Interviewer: How can an antibody grip a site made mostly of loops, where small side chains and backbone groups mingle with scattered charges? The target is a DUF2190 family protein from Sinirhodobacter populi.

Target sequence: MKNYLYSGDSLYLPVDFDAKAGDVVVAGKLVGVASADATAGDRVVLVTRGVFWINKTANDVFAIGDAVYWNATTKRATATATGNALIGVATEPAVASASVIQVKVG

Starting antibody Fv: VH: QVQLVQSGAEVKKPGASVKVSCKASGYTFTDYLIHWVRQAPGQGLEWMGWINAYNGETNYTQMFQGRVTMTRDTSISTAYMEVSRLRSDDTAVYYCARPTPGKGSGATFAVWGKGTTVTVSS VL: QSALTQPPSASGSPGQSVTISCTGTSSDVGNIGAVSWYQQHPGKAPKLMIYEDSKRPSGVPDRFSGSKSGNTASLTVSGLQAEDEADYYCSSLAADDIYVFGGGTKLTVL

Modelled complex:
């Protein structure tokens, strides 16, 4: 292929907040997980494909295959679509008491 | 039927402690959090904190840090909330509550206990 | 301390509609999250009326409706009946899994 650049499983993109390694980063329609700490305005490698443990909003419940959204204010995965970016799908069920959810990003 | 059954009314003196129980039935106790909410006479609802029934982790509002202890006993599906160093302004009805069953927002309290009146007077 | 502001009272005549507002007032919260509404009659535990801004639990009449625009949520009670006279509270999730209630609104049916 003459137009292949790279897999896109990782992207080197700027962040607009102080990010920690493991943070979910949403840039428009792009969703990734920060591979390292980065200061607002700096670039970081975002992993755009994989299954991650992401902190879950307390009381939210997920079944396998449920859409998972990101609350950028609380920095937690949520089942609530309104006001929150879609980041992937659940790969394990999570009951209300679960602290984390496994999310397939990408 | 999903129910939360709370312990009976308590009268305490300032400086004492009170421990309120909340027995859950009709659902898998360890799948949920139990929230505690109080209401002083003539006042609004005040969220105190939650306990994770599975692992015992707690999250308290800052106003209650250091005075509130939430625990649970999974063998009898019961949550407990204890307030120490009671003051007269701790006089209130104390409720336990559980979130909506199934998928939903974390801000939803669908099941409530009937409340436990704690009176602190000298 | 409530991060959510409600009017202390509201009133209407039977058959009319009343709207109760709930506005985020704390800078620490930013925009309010998903909002729930609770009805409380004297001496009773609160009852969930609306969740996720506008959804009704089974058994709640459709004359109770909720909406949210920006940082303000609204509960509308249409076709007012005497039993609607109660206190109404909004609730939302704040940062760090802290939950907040509004100060409450006493609804009087005239």
């Amino acid at each position: 292929m003459k137009n292949y650049l790279y897999s896109g499983d990782s992207l080197y993109l700027p962040v607009d907040f102080d990010a920690k390694a493991g943070d979910v980063v949403v840039a428009g329609k792009l969703v990734g997980v920060a591979s390292a700490d980065a200061t607002a305005g700096d670039r970081v490698v975002l992993v755009t494909r994989g299954v991650f443990w992401i902190n879950k909003t307390a009381n939210d419940v997920f079944a396998i295959g449920d859409a998972v959204y990101w609350n950028a204010t609380t920095k937690r995965a949520t089942a609530t679509a309104t006001g929150n970016a879609l980041i992937g799908v659940a790969t394990e069920p999570a009951v209300a008491s679960a602290s984390v959810i496994q999310v397939k990003v990408g | 039927q999903v129910q939360l059954v709370q312990s009976g009314a308590e009268v305490k003196k300032p400086g004492a402690s009170v421990k309120v129980s909340c027995k859950a039935s009709g659902y898998t106790f360890t799948d949920y959090l139990i929230h505690w909410v109080r209401q002083a006479p003539g006042q609004g609802l005040e969220w105190m904190g939650w306990i994770n029934a599975y692992n015992g982790e707690t999250n308290y509002t800052q106003m209650f840090q250091g005075r509130v202890t939430m625990t649970r006993d999974t063998s009898i599906s019961t949550a407990y909330m204890e307030v120490s160093r009671l003051r007269s302004d701790d006089t209130a009805v104390y409720y336990c509550a559980r979130p909506t069953p199934g998928k939903g927002s974390g801000a939803t309290f669908a099941v409530w206990g009937k409340g436990t009146t704690v009176t602190v007077s000298s | 301390q409530s991060a959510l502001t409600q009017p202390p009272s509201a009133s209407g005549s039977p058959g009319q509609s009343v709207t109760i507002s709930c506005t985020g007032t704390s800078s620490d919260v930013g925009n309010i999250g998903a909002v729930s509404w609770y009805q409380q009659h004297p001496g009773k535990a609160p009852k969930l009326m609306i969740y996720e801004d506008s959804k009704r639990p089974s058994g709640v009449p459709d004359r109770f409706s909720g909406s949210k625009s920006g940082n303000t949520a609204s509960l509308t009670v249409s076709g007012l009946q005497a039993e609607d006279e109660a206190d109404y509270y909004c609730s939302s999730l704040a940062a760090d899994d802290i939950y907040v209630f509004g100060g409450g609104t006493k609804l009087t049916v005239l």

Designer: It has to match polar groups while fitting closely around modest nonpolar patches. All structures and binding effects here are a model's predictions, presumably reasonable but not measured. Numbering runs sequentially along each chain.

Interviewer: We begin with light-chain D97->Q, in CDR-L3. The aspartate forms a salt bridge with target R76.

Designer: It ranks better and becomes the baseline. Glutamine packs against target A58 and R76 and hydrogen-bonds to the A58 backbone, a bond light-chain Y99 loses. Light-chain D96 takes over the salt bridge, so the charge pairing probably costs little to give up.

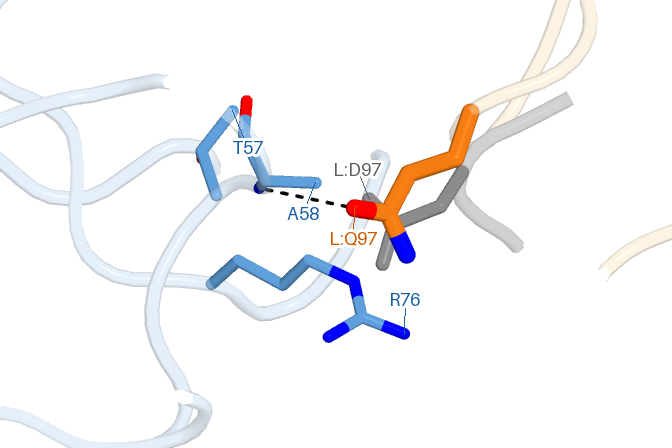
Light-chain D97->Q near target A58 and R76, with the old side chain gray, the new orange and the target blue. Throughout, dashed lines are the polar contacts of just the one model drawn; some don't hold up in repeat predictions, and the text doesn't count them.

Interviewer: What about light-chain Q97->S, shortening that contact with target A58 and R76?

Designer: Computed binding goes down. Serine seems too short to hold either, and the light-chain D96 salt bridge disappears too.

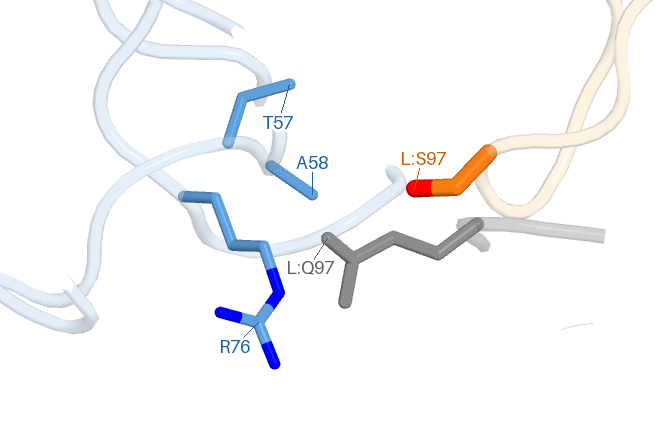
Light-chain Q97->S near target A58 and R76.

Interviewer: Next come heavy-chain P99->T and K103->H, in CDR-H3. Proline rests on target N59; lysine pairs with target D66 and touches A79.

Designer: The pair is predicted to be beneficial and is kept. Threonine still meets N59, while histidine hydrogen-bonds to D66 and lies against target V61 and F62. Heavy-chain W50 gains packing on target A58, and heavy-chain S105 a bond to target T80. A polar ring may suit this mixed patch, though neither substitution is isolated.

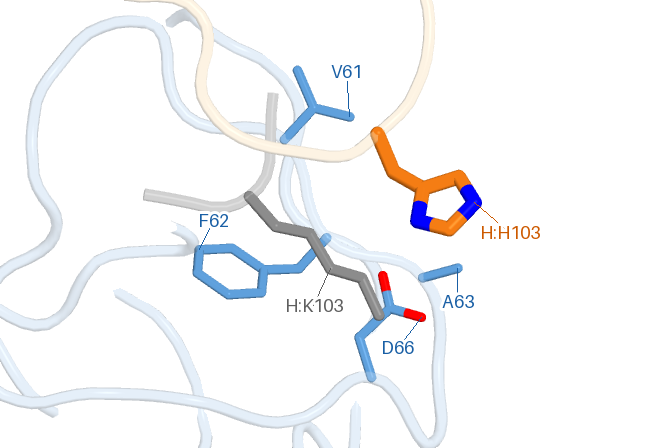
Heavy-chain K103->H near target V61, F62 and D66, with the old binder overlaid on the new pose.

Interviewer: And heavy-chain N55->T with S105->K? Asparagine grazes target S99, and serine bonds to target T80.

Designer: They rank far worse. Threonine makes no lasting contact, lysine leans on target A79 and T80 without the hydrogen bond, and heavy-chain W50 leaves target A58. Lysine may be too bulky, but either change could contribute.

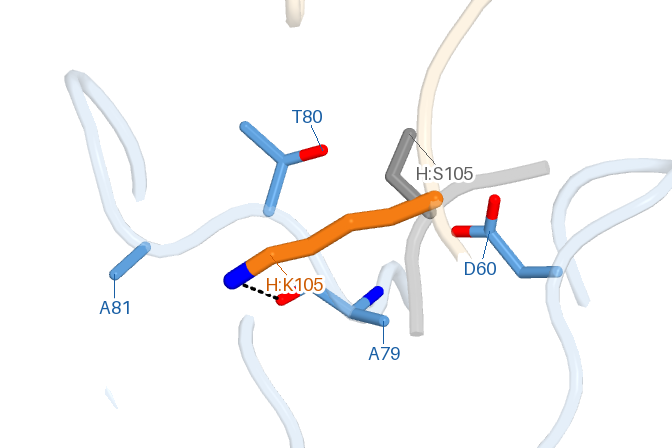
Heavy-chain S105->K near target A79 and T80.

Interviewer: Heavy-chain T108->S alters a CDR-H3 residue with no stable target contact. What happens?

Designer: Computed binding goes up, and serine joins the baseline. It has no stable contact either, so the contacts don't explain the gain.

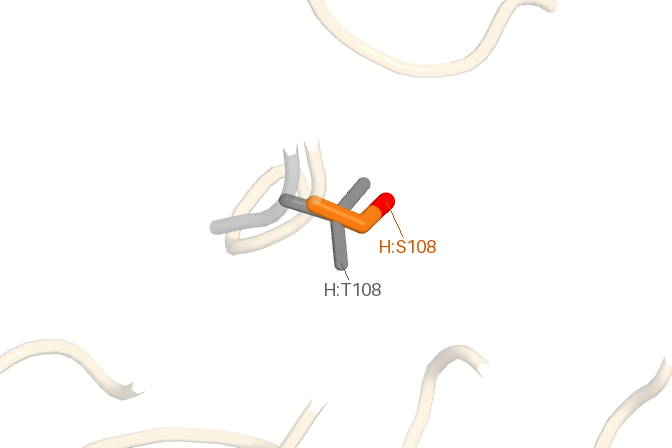
Heavy-chain T108->S, with no target residue close enough to draw.

Interviewer: How does light-chain Y99->I fare? The tyrosine hydrogen-bonds to target N59.

Designer: It is predicted to be deleterious. Isoleucine loses touch with the target, probably for lack of reach and a hydroxyl, and light-chain D96 loses its salt bridge.

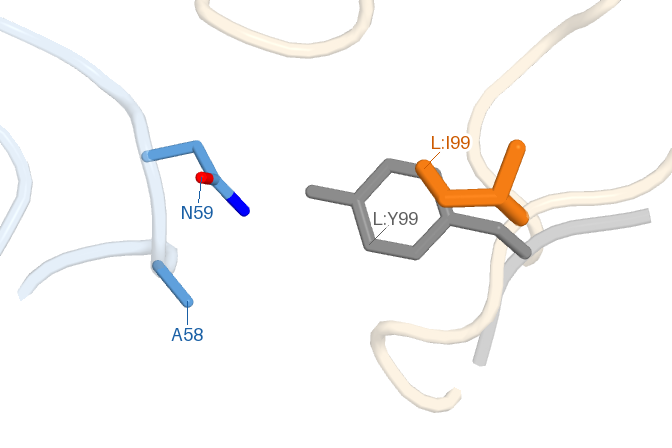
Light-chain Y99->I near target A58 and N59.

Interviewer: Consider heavy-chain G104->Q. The glycine makes a backbone-to-backbone hydrogen bond with target V61.

Designer: That ranks worse. Glutamine only brushes target N59, D60, V61 and A79, and the bond is gone. A side chain here may hinder the loop's close approach.

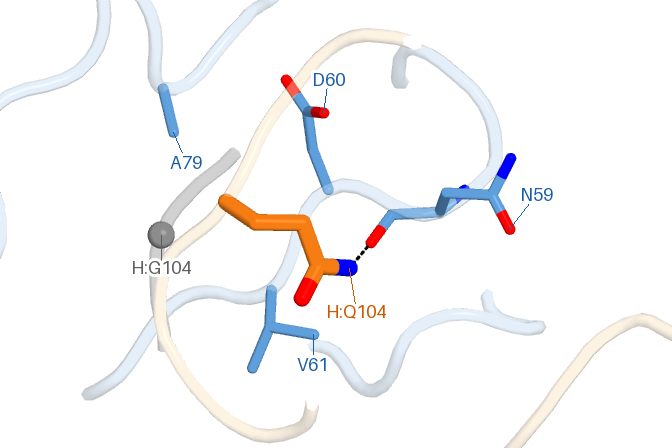
Heavy-chain G104->Q near target N59, D60, V61 and A79.

Interviewer: Now heavy-chain D31->L with light-chain N31->H and Y99->V. The CDR-H1 aspartate touches target V95 and bonds through backbone to A96 and S97. Asparagine has no regular partner; tyrosine bonds to target N59.

Designer: Computed binding drops sharply. The model cannot place the antibody reliably, so new contacts are unknown. Losing tyrosine plausibly contributes, as with isoleucine, but the effects can't be separated.

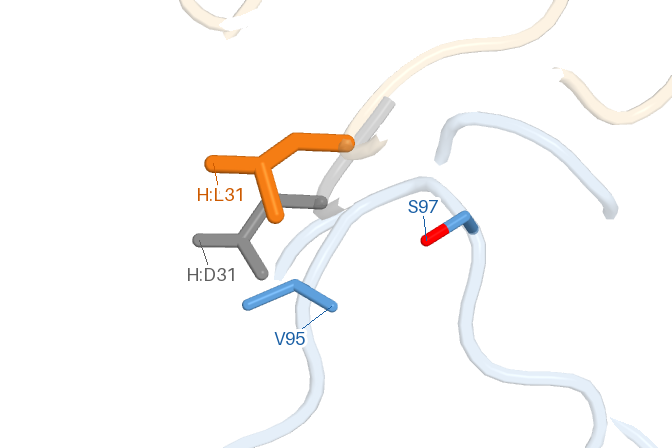
Heavy-chain D31->L near target V95 and S97.

Interviewer: What of heavy-chain L33->F and G104->F? Leucine sits against target S97, and glycine bonds to the target V61 backbone.

Designer: This trial ranks far worse. No trustworthy binding arrangement emerges. Either ring might crowd the interface, consistent at 104 with the glutamine result.

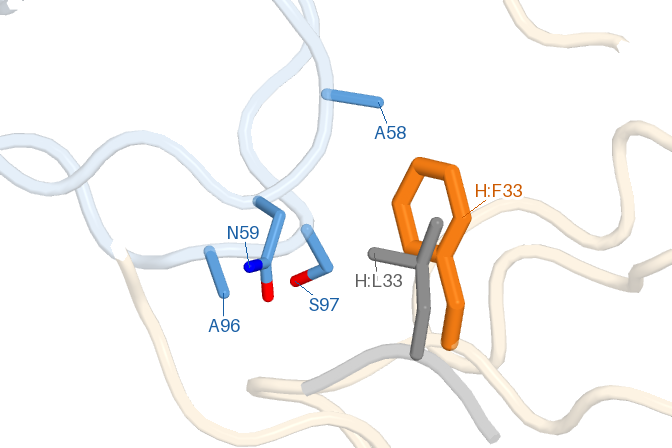
Heavy-chain L33->F near target A58, N59, A96 and S97.

Interviewer: Take heavy-chain H103->F. Histidine now packs along target V61, F62, A63 and D66, hydrogen-bonding to D66.

Designer: The prediction is deleterious. Phenylalanine merely skims target N59 through V61, and heavy-chain G104 and G106 lose their backbone bonds. Histidine's bond to D66, which phenylalanine cannot make, may steady the loop.

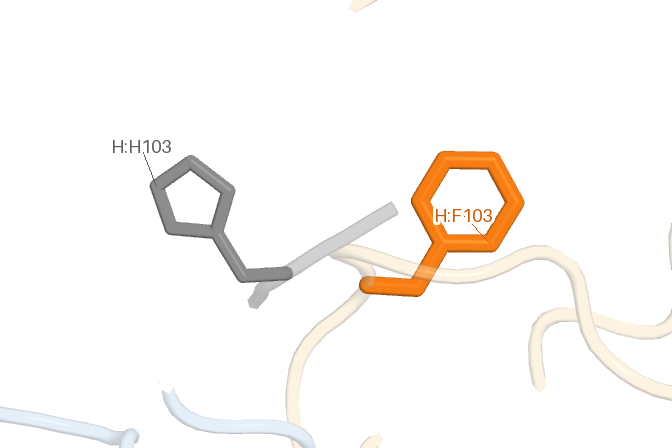
Heavy-chain H103->F, with the old binder overlaid on the new pose and no target residue close enough to draw.

Interviewer: Then heavy-chain Y32->A with light-chain N31->M and L93->R. Tyrosine packs against target A96, asparagine has no regular partner, and leucine grazes target T57.

Designer: Computed binding rises, and all three carry forward. Arginine forms a salt bridge with target D60 and hydrogen-bonds to T80 and the A58 backbone. Alanine only brushes target A96 and S97, but heavy-chain L33 picks up A96. Methionine finds no steady partner, and light-chain D96 loses its salt bridge. Arginine's long, cationic side chain is the likeliest contributor, though it isn't isolated.

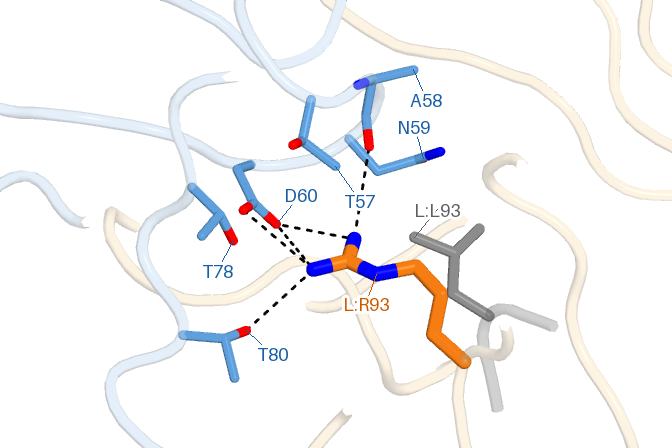
Light-chain L93->R near target A58, D60 and T80.

Interviewer: How about heavy-chain T30->S and H103->W with light-chain R93->H? Threonine makes a backbone bond with target S97, histidine covers target V61 to A63 and D66, and arginine holds target A58, D60 and T80.

Designer: The set is predicted to be strongly deleterious. Serine keeps the bond, but tryptophan hardly meets V61 and D66, and the new histidine just grazes target T57. Tryptophan may be too large and histidine too short. Light-chain D96 regains target R76, apparently without compensating.

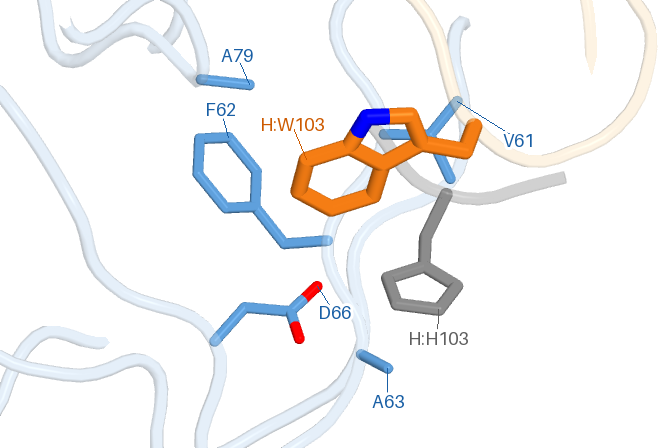
Heavy-chain H103->W near target V61, F62, A63 and D66.

Interviewer: And heavy-chain A32->Y and S105->A with light-chain R93->E? Alanine brushes target A96 and S97, serine bonds to target T80, and arginine holds target A58, D60 and T80.

Designer: They rank worse. Tyrosine packs on A96 again, but the serine and arginine bonds vanish, as does light-chain Y99's bond to target N59. Glutamate only skims target T57 and T74, perhaps repelled by D60.

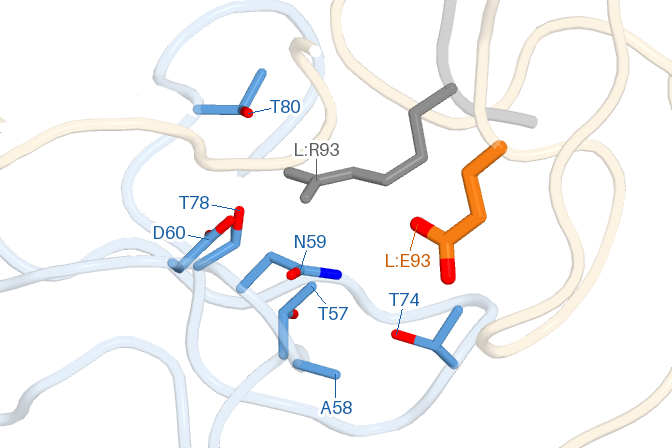
Light-chain R93->E near target T57, D60, T74 and T80.

Interviewer: What follows from heavy-chain W50->H, in CDR-H2? Tryptophan lies against target A58.

Designer: Computed binding falls steeply. Histidine scarcely reaches A58, and light-chain R93 loses its bonds to target D60 and T80. The larger ring probably helps position the neighboring contacts.

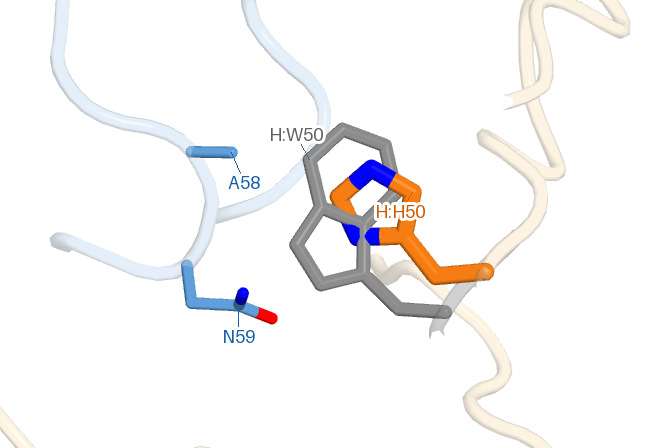
Heavy-chain W50->H near target A58 and N59.

Interviewer: Now light-chain R93->E and Q97->D. Both old residues bond to the target A58 backbone; arginine also holds target D60 and T80, and glutamine packs against target A58 and R76.

Designer: Together they rank far worse. Aspartate pairs with R76, but glutamate has no stable contact. Neither acid can donate a hydrogen bond to backbone, which may outweigh the salt bridge.

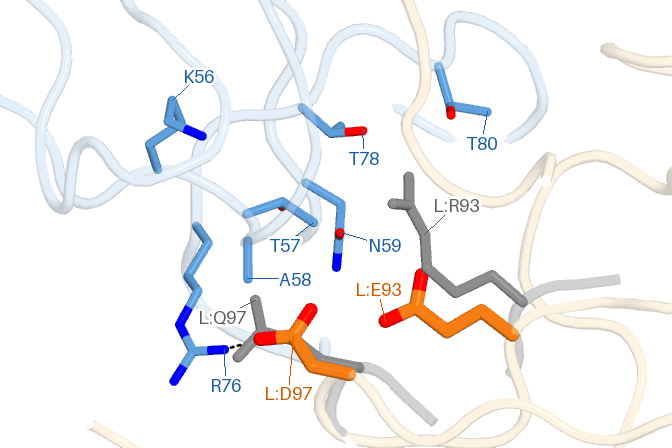
Light-chain R93->E and Q97->D near target A58, R76 and T80.

Interviewer: Which design comes out best?

Designer: The baseline with heavy-chain Y32->A, P99->T, K103->H and T108->S, plus light-chain N31->M, L93->R and D97->Q. It ranks far better than the start, with a confidently predicted interface.

Final sequence: VH: QVQLVQSGAEVKKPGASVKVSCKASGYTFTDALIHWVRQAPGQGLEWMGWINAYNGETNYTQMFQGRVTMTRDTSISTAYMEVSRLRSDDTAVYYCARTTPGHGSGASFAVWGKGTTVTVSS VL: QSALTQPPSASGSPGQSVTISCTGTSSDVGMIGAVSWYQQHPGKAPKLMIYEDSKRPSGVPDRFSGSKSGNTASLTVSGLQAEDEADYYCSSRAADQIYVFGGGTKLTVL

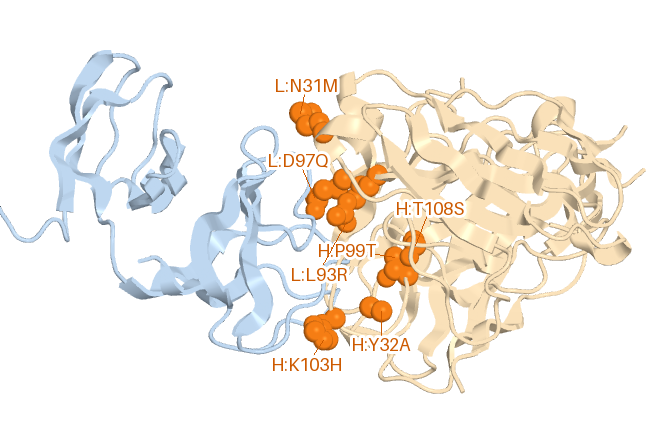
The final complex, with the target pale blue, the binder pale orange and changed side chains as orange spheres.

Interviewer: So what does this target want?

Designer: The predictions favor close attention to the target loop from A58 to A63. Long hydrogen-bond donors, light-chain R93 and Q97, reach the A58 backbone, with arginine also meeting target D60 and T80. Heavy-chain W50 supplies a broad ring against A58, while heavy-chain H35 and light-chain Y99 bond to target N59.

In CDR-H3, they favor a compact polar ring at 103 for target D66, glycine at 104 for backbone pairing, and probably a small hydroxyl at 105 for target T80. Heavy-chain T30, D31, L33 and N52 hold target V95 through S97, largely by backbone bonds and packing.

They disfavor acids at light-chain 93 and 97, extra bulk at heavy-chain 103 to 105, smaller replacements for heavy-chain W50 or light-chain Y99, and trading this network for a salt bridge to target R76.